# A minibinder against an actinomycete adenine phosphoribosyltransferase

Target, adenine phosphoribosyltransferase from Actinomycetes: MTDATAYLDALTRVIPDFPEPGILFRDLTPVFADGPALTAVADALVAPFAGGFDVIAGVEARGFALAAAAAARSGHGLLLVRKAGKLPGATLSESYALEYGEATLQVHAGQLPAGTRVLLVDDVLATGGTLGASQRLIERAGWVLAGTAVVLELEGLGGRERLAPREVVALQQG

Starting binder, 69 residues: MSDEEELEAFQRLAKRLAEEKIEDGMIITKNKEEVLEKMGRKAEEIFEEYLAAGKKNLEKKIERIENIF

Backbone model:
């Protein structure tokens, strides 16, 4: 068990009956609020990819915190993958379907040189919709997907399979 | 827009937001449809308040739905 995994086990909170009775809500904010935990998690996300990337990307909103911490810790820049309508200027977009709509993610077109190697970071891989769209967006922008790292992979939701053949490294499975 | 159509718009927004939380693993469930049904009922409660107020403060009612989580 890594220090990062121990922090996750100790600090992740499950809130019953939020926002409505019978709903269980996973809350990772105590991990982010603890300096040693945030540091350990950020370092662990980067370690498998050391030397293999130029920039770290995070996905709105919780992924921004992890990606920013990892970028600062490793001395790399930060690419923001945002929800539609959040970025000024020329953007490139990628969408994925939901039963009750769709979600659209954006980056600034041309923000990074072609061929820039990007490490994509997020907190949870569940169904893979968000990460899959982010990976495609990075590649369509002319950048290289150097890797994908998540804190927690939820087993049984098909997320890893949805991202295949693109690989993902997870610190913890649950 | 009819009342029925507006209700459906309120419900779709709440369900989409919950679906996003399920997609990114923040809602723990073995029954996605049950969660979406609960959110549809919550949106209906908010819509009924909107009707009772004479369809005033639409922006605030939408904001309540957007901030459920």
């Amino acid at each position: 068990m890594t220090d990062a995994t121990a922090y996750l086990d100790a600090l992740t909170r499950v809130i019953p009956d939020f926002p409505e009775p019978g709903i269980l809500f996973r809350d990772l904010t105590p991990v982010f609020a603890d300096g040693p935990a945030l540091t350990a998690v950020a370092d662990a996300l980067v370690a498998p990819f050391a030397g293999g990337f130029d920039v770290i990307a995070g996905v709105e909103a919780r992924g921004f915190a992890l990606a920013a911490a990892a970028a600062a810790r490793s001395g790399h820049g930060l690419l923001l993958v945002r929800k539609a309508g959040k970025l000024p200027g020329a953007t490139l977009s990628e969408s994925y379907a939901l039963e009750y709509g769709e979600a659209t993610l954006q980056v600034h077109a041309g923000q990074l040189p072609a061929g820039t190697r990007v490490l994509l970071v997020d907190d949870v891989l569940a169904t893979g919709g968000t990460l899959g769209a982010s990976q495609r967006l990075i590649e369509r922008a002319g950048w290289v997907l150097a890797g994908t790292a998540v804190v927690l992979e939820l087993e049984g939701l098909g997320g890893r399979e949805r991202l295949a053949p693109r690989e993902v490294v997870a610190l913890q499975q649950g | 827009m009819s009342d029925e159509e507006e209700l459906e718009a309120f419900q779709r927004l709440a369900k989409r937001l919950a679906e996003e939380k399920i997609e990114d693993g923040m809602i723990i469930t073995k029954n996605k449809e049950e969660v979406l049904e609960k959110m549809g009922r919550k949106a209906e409660e908010i819509f009924e308040e909107y009707l009772a107020a004479g369809k005033k403060n639409l922006e605030k009612k939408i904001e309540r739905i957007e901030n459920i989580f």

The site combines a target loop spanning Phe18 to Gly22, the strand from Ile23 to Arg26, and a patch formed by Leu98, Glu99 and Tyr100. The binder's central loop runs along the strand, with Met26 and Ile28 making backbone hydrogen bonds to target Arg26 and Leu24. Binder helix 1 reaches the Tyr100 patch and target Thr127, while helix 2 and the C-terminus meet the target loop around Pro19.

All structures and binding changes here are computed, and none is confirmed by measurement. Mutations are always in the binder, and each variant is compared with the template, the best design up to that point.

## Helix 1 and its neighbours

Arg12Lys + Glu19Arg + Leu36His is predicted to diminish binding sharply, and the variant cannot be placed reliably. In the template, binder Glu19 hydrogen-bonds to the backbone of target Glu99 and Tyr100, and binder Leu36 rests against Tyr100. Arginine would remove the like-charge pairing with Glu99, but it cannot accept hydrogen bonds as a carboxylate does. That may matter, though the other mutations could share the blame.

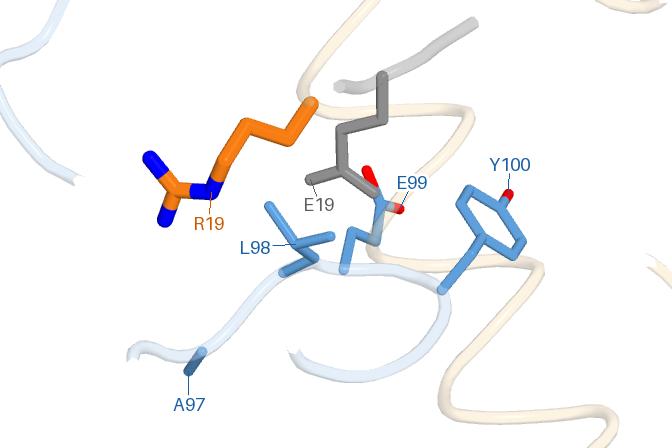
Glu19Arg overlaid on the template pose near target Leu98, Glu99 and Tyr100, with the old side chain gray, the new one orange and target residues blue. In every panel, a dashed line is a polar contact in that particular model; the description keeps to bonds found in a majority of the models.

Arg16His + Ile28Leu + Met39Ile leaves predicted affinity about the same. Binder His16 keeps the contact with target Tyr100 and adds a hydrogen bond to its backbone. Binder Leu28 retains the backbone bond to target Leu24 and the packing against Val14 and Arg26, while position 39 shifts from target Pro19 to Ile23. Contacts are rearranged with no net benefit, and the template stays.

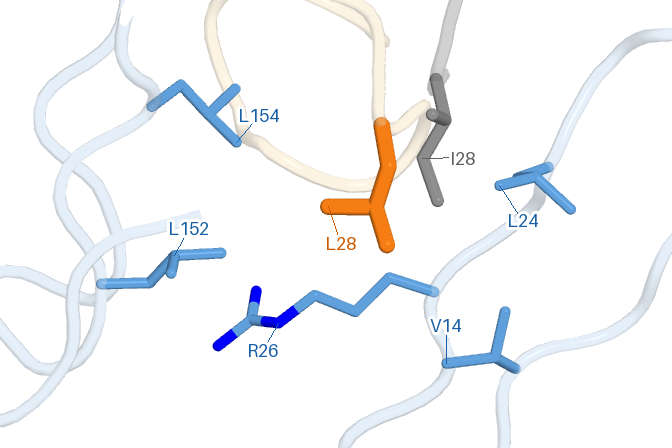
Ile28Leu among target Val14, Leu24 and Arg26.

Predicted affinity is far lower for Arg16Ile + Ile22Arg + Lys32Arg, whose placement is uncertain. Binder Arg16 lies against target Tyr100 in the template, and a short, branched isoleucine may fit that surface poorly. Binder Ile22 only grazes target Ala126, but a charge there could disturb the binder's own packing.

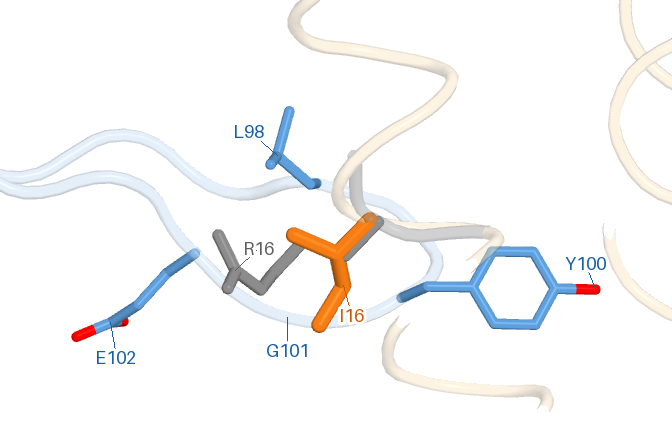
Arg16Ile overlaid on the template pose beside target Tyr100 and Gly101.

Glu19Asp + Glu23Tyr + Asp24Tyr is expected to hurt badly, with no dependable model of the complex. Aspartate keeps the charge at binder position 19 but is a carbon shorter, so it may not reach the backbone of target Glu99 and Tyr100. The variant also replaces binder Glu23, which hydrogen-bonds to target Thr127, and puts bulky rings side by side.

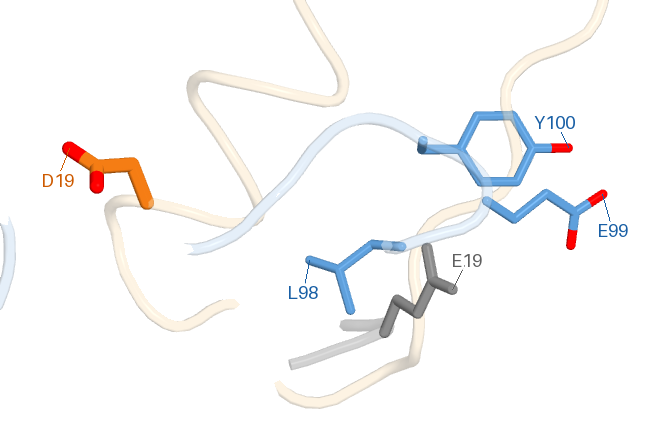
Glu19Asp overlaid on the template pose near target Leu98, Glu99 and Tyr100.

With Lys15Phe + Ile28Phe + Lys42His, predicted affinity is again much lower and the binding mode is unresolved. In the template, binder Lys15 touches target Tyr100 and binder Lys42 forms a salt bridge with target Glu20. Position 28 sits among target Val14, Leu24 and Arg26, where a rigid ring might crowd the backbone pairing.

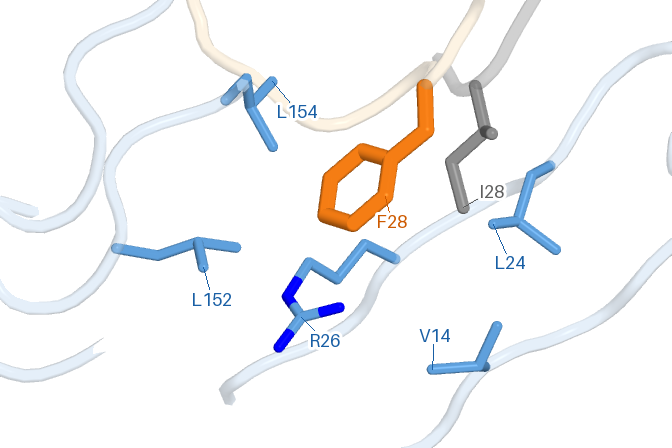
Ile28Phe among target Val14, Leu24 and Arg26.

Lys15Glu + Arg16Tyr + Glu33Phe is predicted to diminish binding greatly and gives no trustworthy pose. Binder Lys15 and Arg16 both lean on target Tyr100, between the acidic Glu99 and Glu102. Losing their positive charges and adding a negative one plausibly outweighs any relief from removing binder Glu33, which lies near target Glu99.

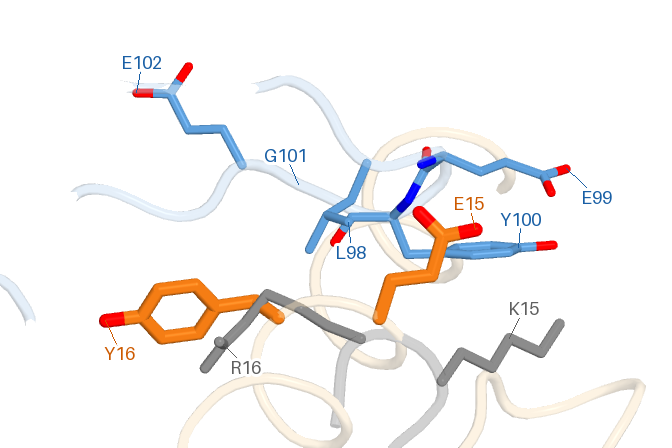
Arg16Tyr and Lys15Glu overlaid on the template pose near target Glu99, Tyr100 and Glu102.

## The central loop and the edges of the site

Ala14Gly + Ile28Leu + Met39Leu is expected to help, and it becomes the template. Binder Leu28 holds the backbone bond to target Leu24, Leu39 only brushes target Pro19 and Ile23, and position 14 has no steady target contact. Elsewhere, binder Glu23 gains a hydrogen bond to target Thr130, and binder Lys21 no longer sits close to the like-charged target Arg62. The benefit may come from a subtle reseating of the binder. Ile28Leu also appeared in a neutral variant, so it cannot simply take the credit.

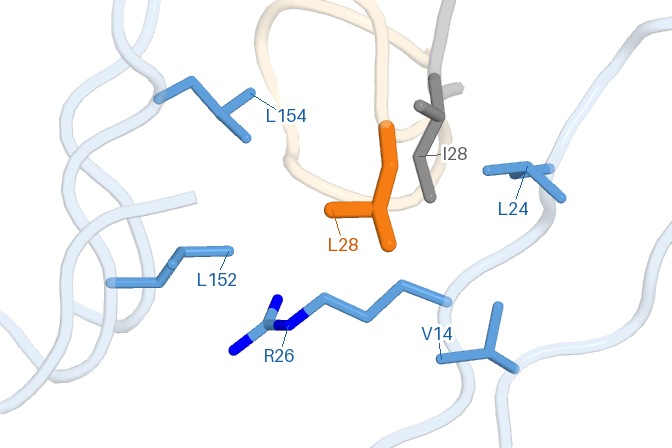
Ile28Leu with target Val14, Leu24, Arg26 and Leu154.

Ile22Ser + Lys42Ala is expected to hurt severely, leaving the binder without a reliable position. Alanine cannot make the salt bridge from binder position 42 to target Glu20. Binder Ile22 has only glancing contact with target Ala126, Leu154 and Leu157, so any cost of serine may lie in the binder's fold. The two effects cannot be separated.

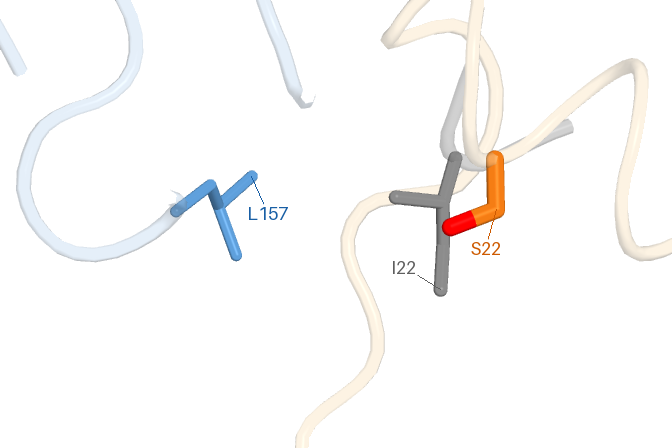
Ile22Ser near target Leu157.

Predicted affinity is lower for Met26Glu + Leu28Glu + Lys60Glu. This is despite new salt bridges from binder Glu26 to target Arg62 and from binder Glu28 to target Arg26. Position 28 loses its packing against target Val14, the backbone bond from binder Gly25 to target Arg26 disappears, and position 60 stays off the interface. Stripping water from carboxylates on this largely nonpolar surface may cost more than the salt bridges return.

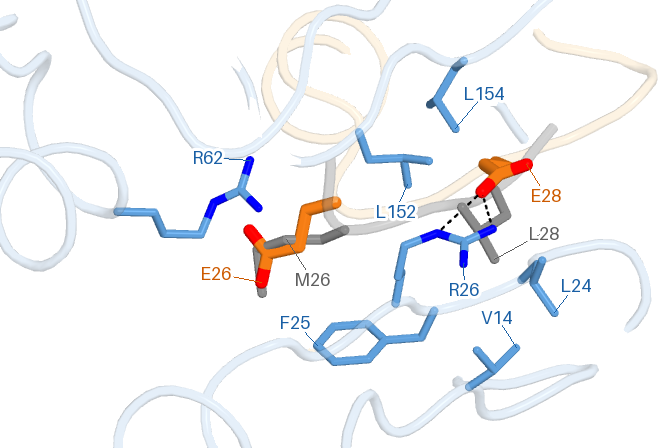
Leu28Glu and Met26Glu near target Val14, Phe25, Arg26 and Arg62.

Asp3Glu + Ile68Leu makes little difference to predicted binding and is not carried forward. Binder position 3 has no steady contact with the target, and Leu68 covers target Pro19 as isoleucine does. Either aliphatic shape appears to suit the proline ring.

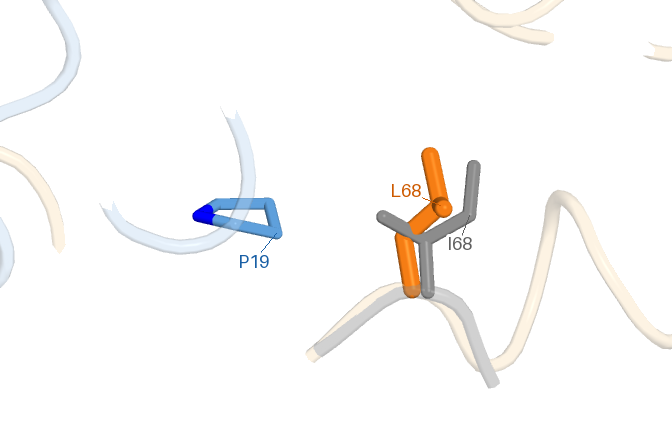
Ile68Leu against target Pro19.

Arg12Gln + Leu28Ile + Ala53Ser is predicted to diminish binding. Binder Gln12 still touches target Tyr100, and position 53 is away from the interface. Binder Ile28 keeps its backbone bond but trades packing against target Val14 for Leu24. Isoleucine does reach Val14 in the starting design, so the contacts give no clear explanation.

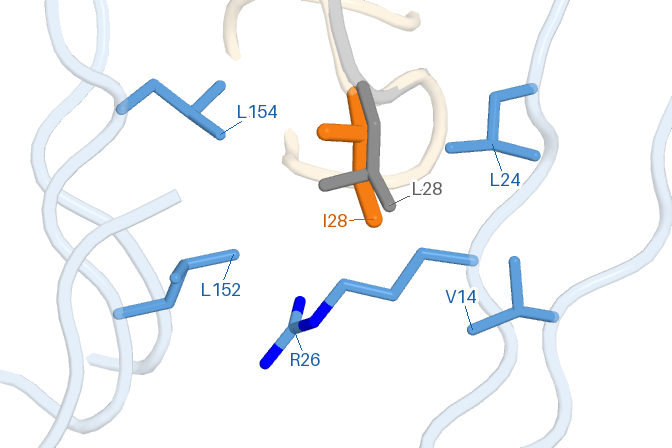
Leu28Ile among target Val14, Leu24 and Arg26.

## Around target Tyr100, Thr127 and Phe25

Arg16Tyr + Leu36Phe is expected to hurt a great deal, and no credible pose emerges. Both binder positions contact target Tyr100 in the template, and two new rings could crowd it. Arg16Tyr has now appeared in two strongly disfavored variants, which casts suspicion on it, though it is never tested alone.

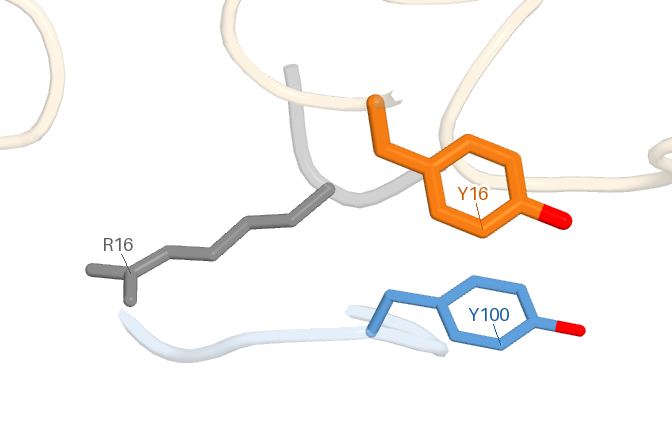
Arg16Tyr overlaid on the template pose beside target Tyr100.

For Glu23Met + Gly25Val, predicted affinity is far lower and the complex is poorly defined. Binder Glu23 hydrogen-bonds to the side chains and backbone of target Thr127 and Thr130, and to the backbone of Gly129. Methionine cannot reproduce that polar network. Binder Gly25 bonds through its backbone to target Arg26, and valine may resist the loop shape that glycine allows.

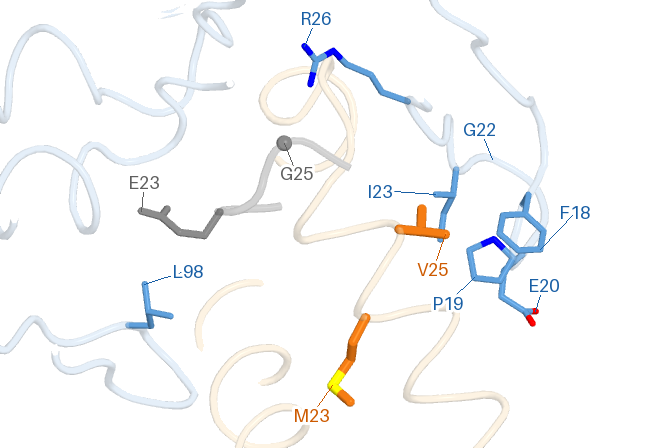
Glu23Met and Gly25Val overlaid on the template pose, with target Phe18, Pro19, Arg26 and Leu98.

Gln11Met + Leu36Tyr + Glu45Arg is predicted to boost binding and takes over as the template. Binder Tyr36 extends the old contact with target Tyr100 to Glu99 as well. Position 45 goes from no steady contact to a salt bridge with target Glu20, reversing its charge to complement that acidic residue. Both are plausible contributors, while binder Met11 makes no lasting target contact. With Arg16 in place, a ring at position 36 evidently fits the model.

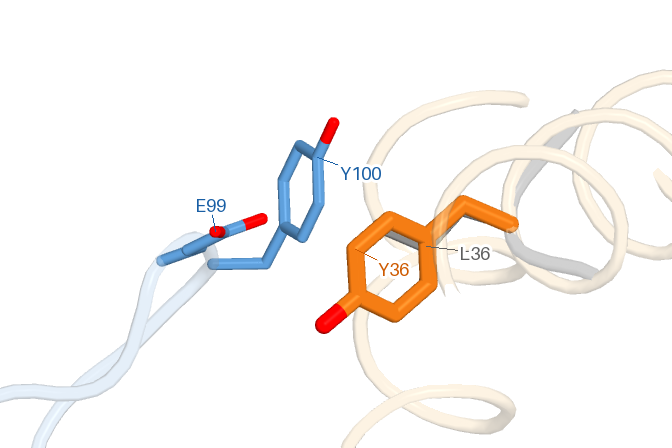
Leu36Tyr beside target Glu99 and Tyr100.

Ala18Val + Met26Leu + Leu39Met is expected to hurt substantially, although the mutated residues appear to gain contacts. Binder Leu26 keeps target Phe25 and adds Arg62, and Met39 settles against target Pro19 and Ile23. Elsewhere, binder Lys32 loses a salt bridge to target Glu99, Tyr36 loses its contact with the same residue, and Glu23 loses a bond to the backbone of target Thr127. Binder Val18 does not engage the target, but its bulk might shift the helices. The cause remains uncertain.

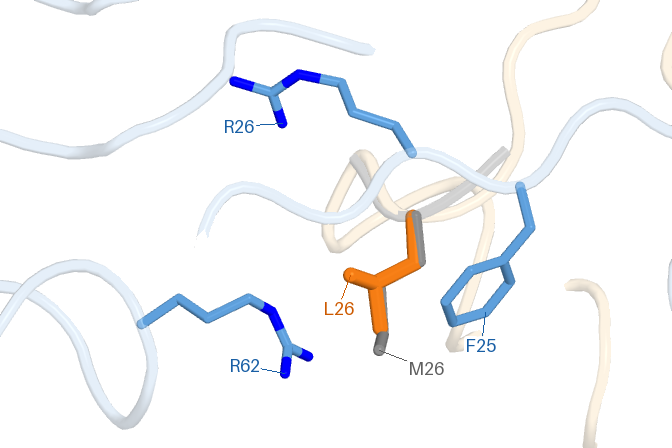
Met26Leu near target Phe25, Arg26 and Arg62.

## Helix 2 and the flanking loops

Predicted affinity is higher with Lys38Ile + Lys42Ala, which becomes the template. Binder Ile38 gives up a hydrogen bond to the backbone of target Pro21 and lies across Glu20, Gly22 and Ile23. Binder Val35 now reaches target Ile23 too, although binder Glu23 loses some backbone bonds. Ala42 still touches target Glu20, but without the salt bridge.

Closer nonpolar packing on this loop may outweigh the lost polar contacts. Lys42Ala was earlier part of a strongly disfavored pair, which suggests that either Ile22Ser caused that loss or Ala42 needs its new neighbours, such as binder Arg45 pairing with target Glu20.

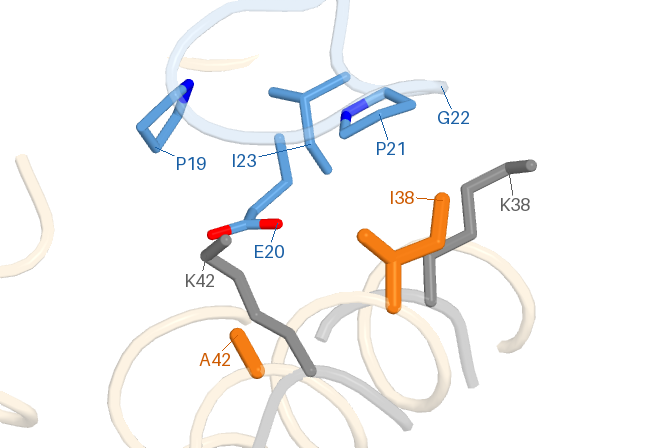
Lys38Ile and Lys42Ala along the target segment from Pro19 to Ile23.

Glu33Leu + Arg45Glu + Phe69Ser is predicted to diminish binding steeply. Reversing the charge at binder position 45 breaks the salt bridge to target Glu20. Binder Ser69 only skims target Pro19 and Phe25, which the phenylalanine ring covers in the template. These losses probably exceed any gain from removing the like charge between binder Glu33 and target Glu99.

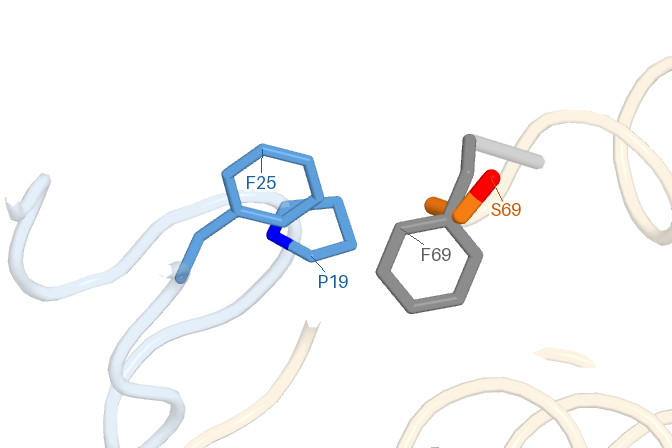
Phe69Ser near target Pro19 and Phe25.

Glu19Asn + Lys30Tyr + Tyr36Asn is expected to hurt heavily, and its placement is unreliable. Binder Glu19 and Tyr36 both engage target Glu99 and Tyr100, and the shorter asparagine probably replaces neither the backbone bonding of one nor the broad surface of the other. Binder Lys30 is peripheral, just grazing target Glu155 and Gly174.

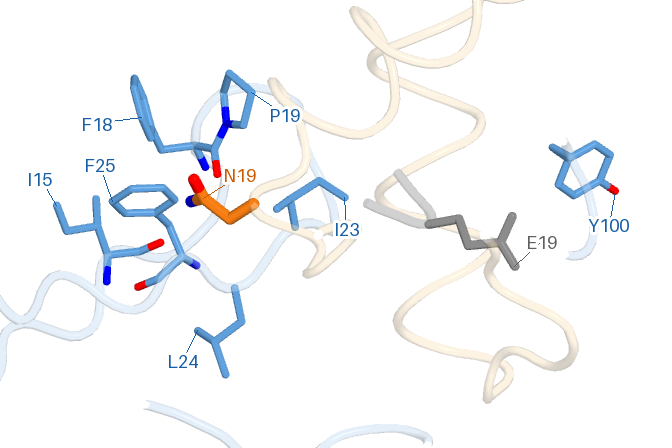
Glu19Asn overlaid on the template pose, with target Phe18, Phe25 and Tyr100.

## The whole interface

The best design is the Lys38Ile + Lys42Ala variant, which also inherits Gln11Met + Ala14Gly + Ile28Leu + Leu36Tyr + Met39Leu + Glu45Arg. Its predicted affinity is far higher than that of the starting binder, and its interface is modelled with confidence.

Final binder: MSDEEELEAFMRLGKRLAEEKIEDGMILTKNKEEVYEILGRAAERIFEEYLAAGKKNLEKKIERIENIF

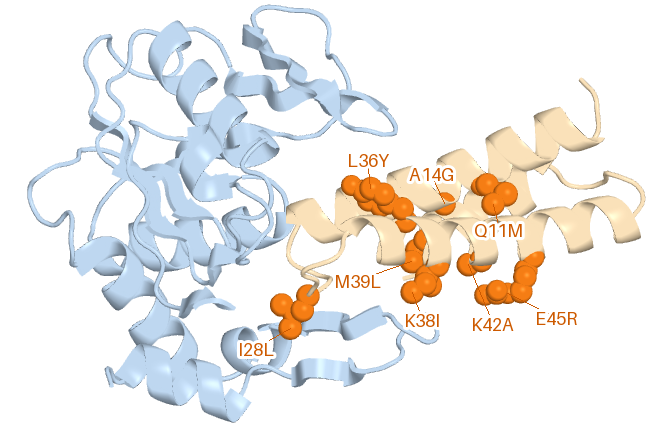
The final complex, with the target pale blue, the binder pale orange and side chains that differ from the start as orange spheres.

## What the target wants

Since every variant combines mutations, preferences at single positions are inferences. Along the target strand, the predictions favor backbone pairing through binder Gly25, Met26 and Leu28, with flexible or aliphatic side chains against target Phe25 and Val14.

At the Tyr100 patch, they favor binder Glu19 for its bonds to the target backbone, despite the nearby negative charge. Long basic side chains at binder positions 12, 15 and 16 and a tyrosine at 36 surround the target ring, with histidine apparently tolerated at 16. Binder Glu23 supplies the hydrogen bonds to target Thr127 and Thr130.

Over the target segment from Pro19 to Ile23, the predictions favor nonpolar cover from binder Val35, Ile38, Leu39, Ile68 and Phe69. A small residue at 42 suits this arrangement when binder Arg45 pairs with target Glu20.

They disfavor variants that replace binder Glu19, Glu23 or Ile22, put tyrosine or isoleucine at 16, place acids at 26 and 28, or shrink Phe69. Extra contacts alone are a poor guide, since even new salt bridges can accompany lower predicted affinity.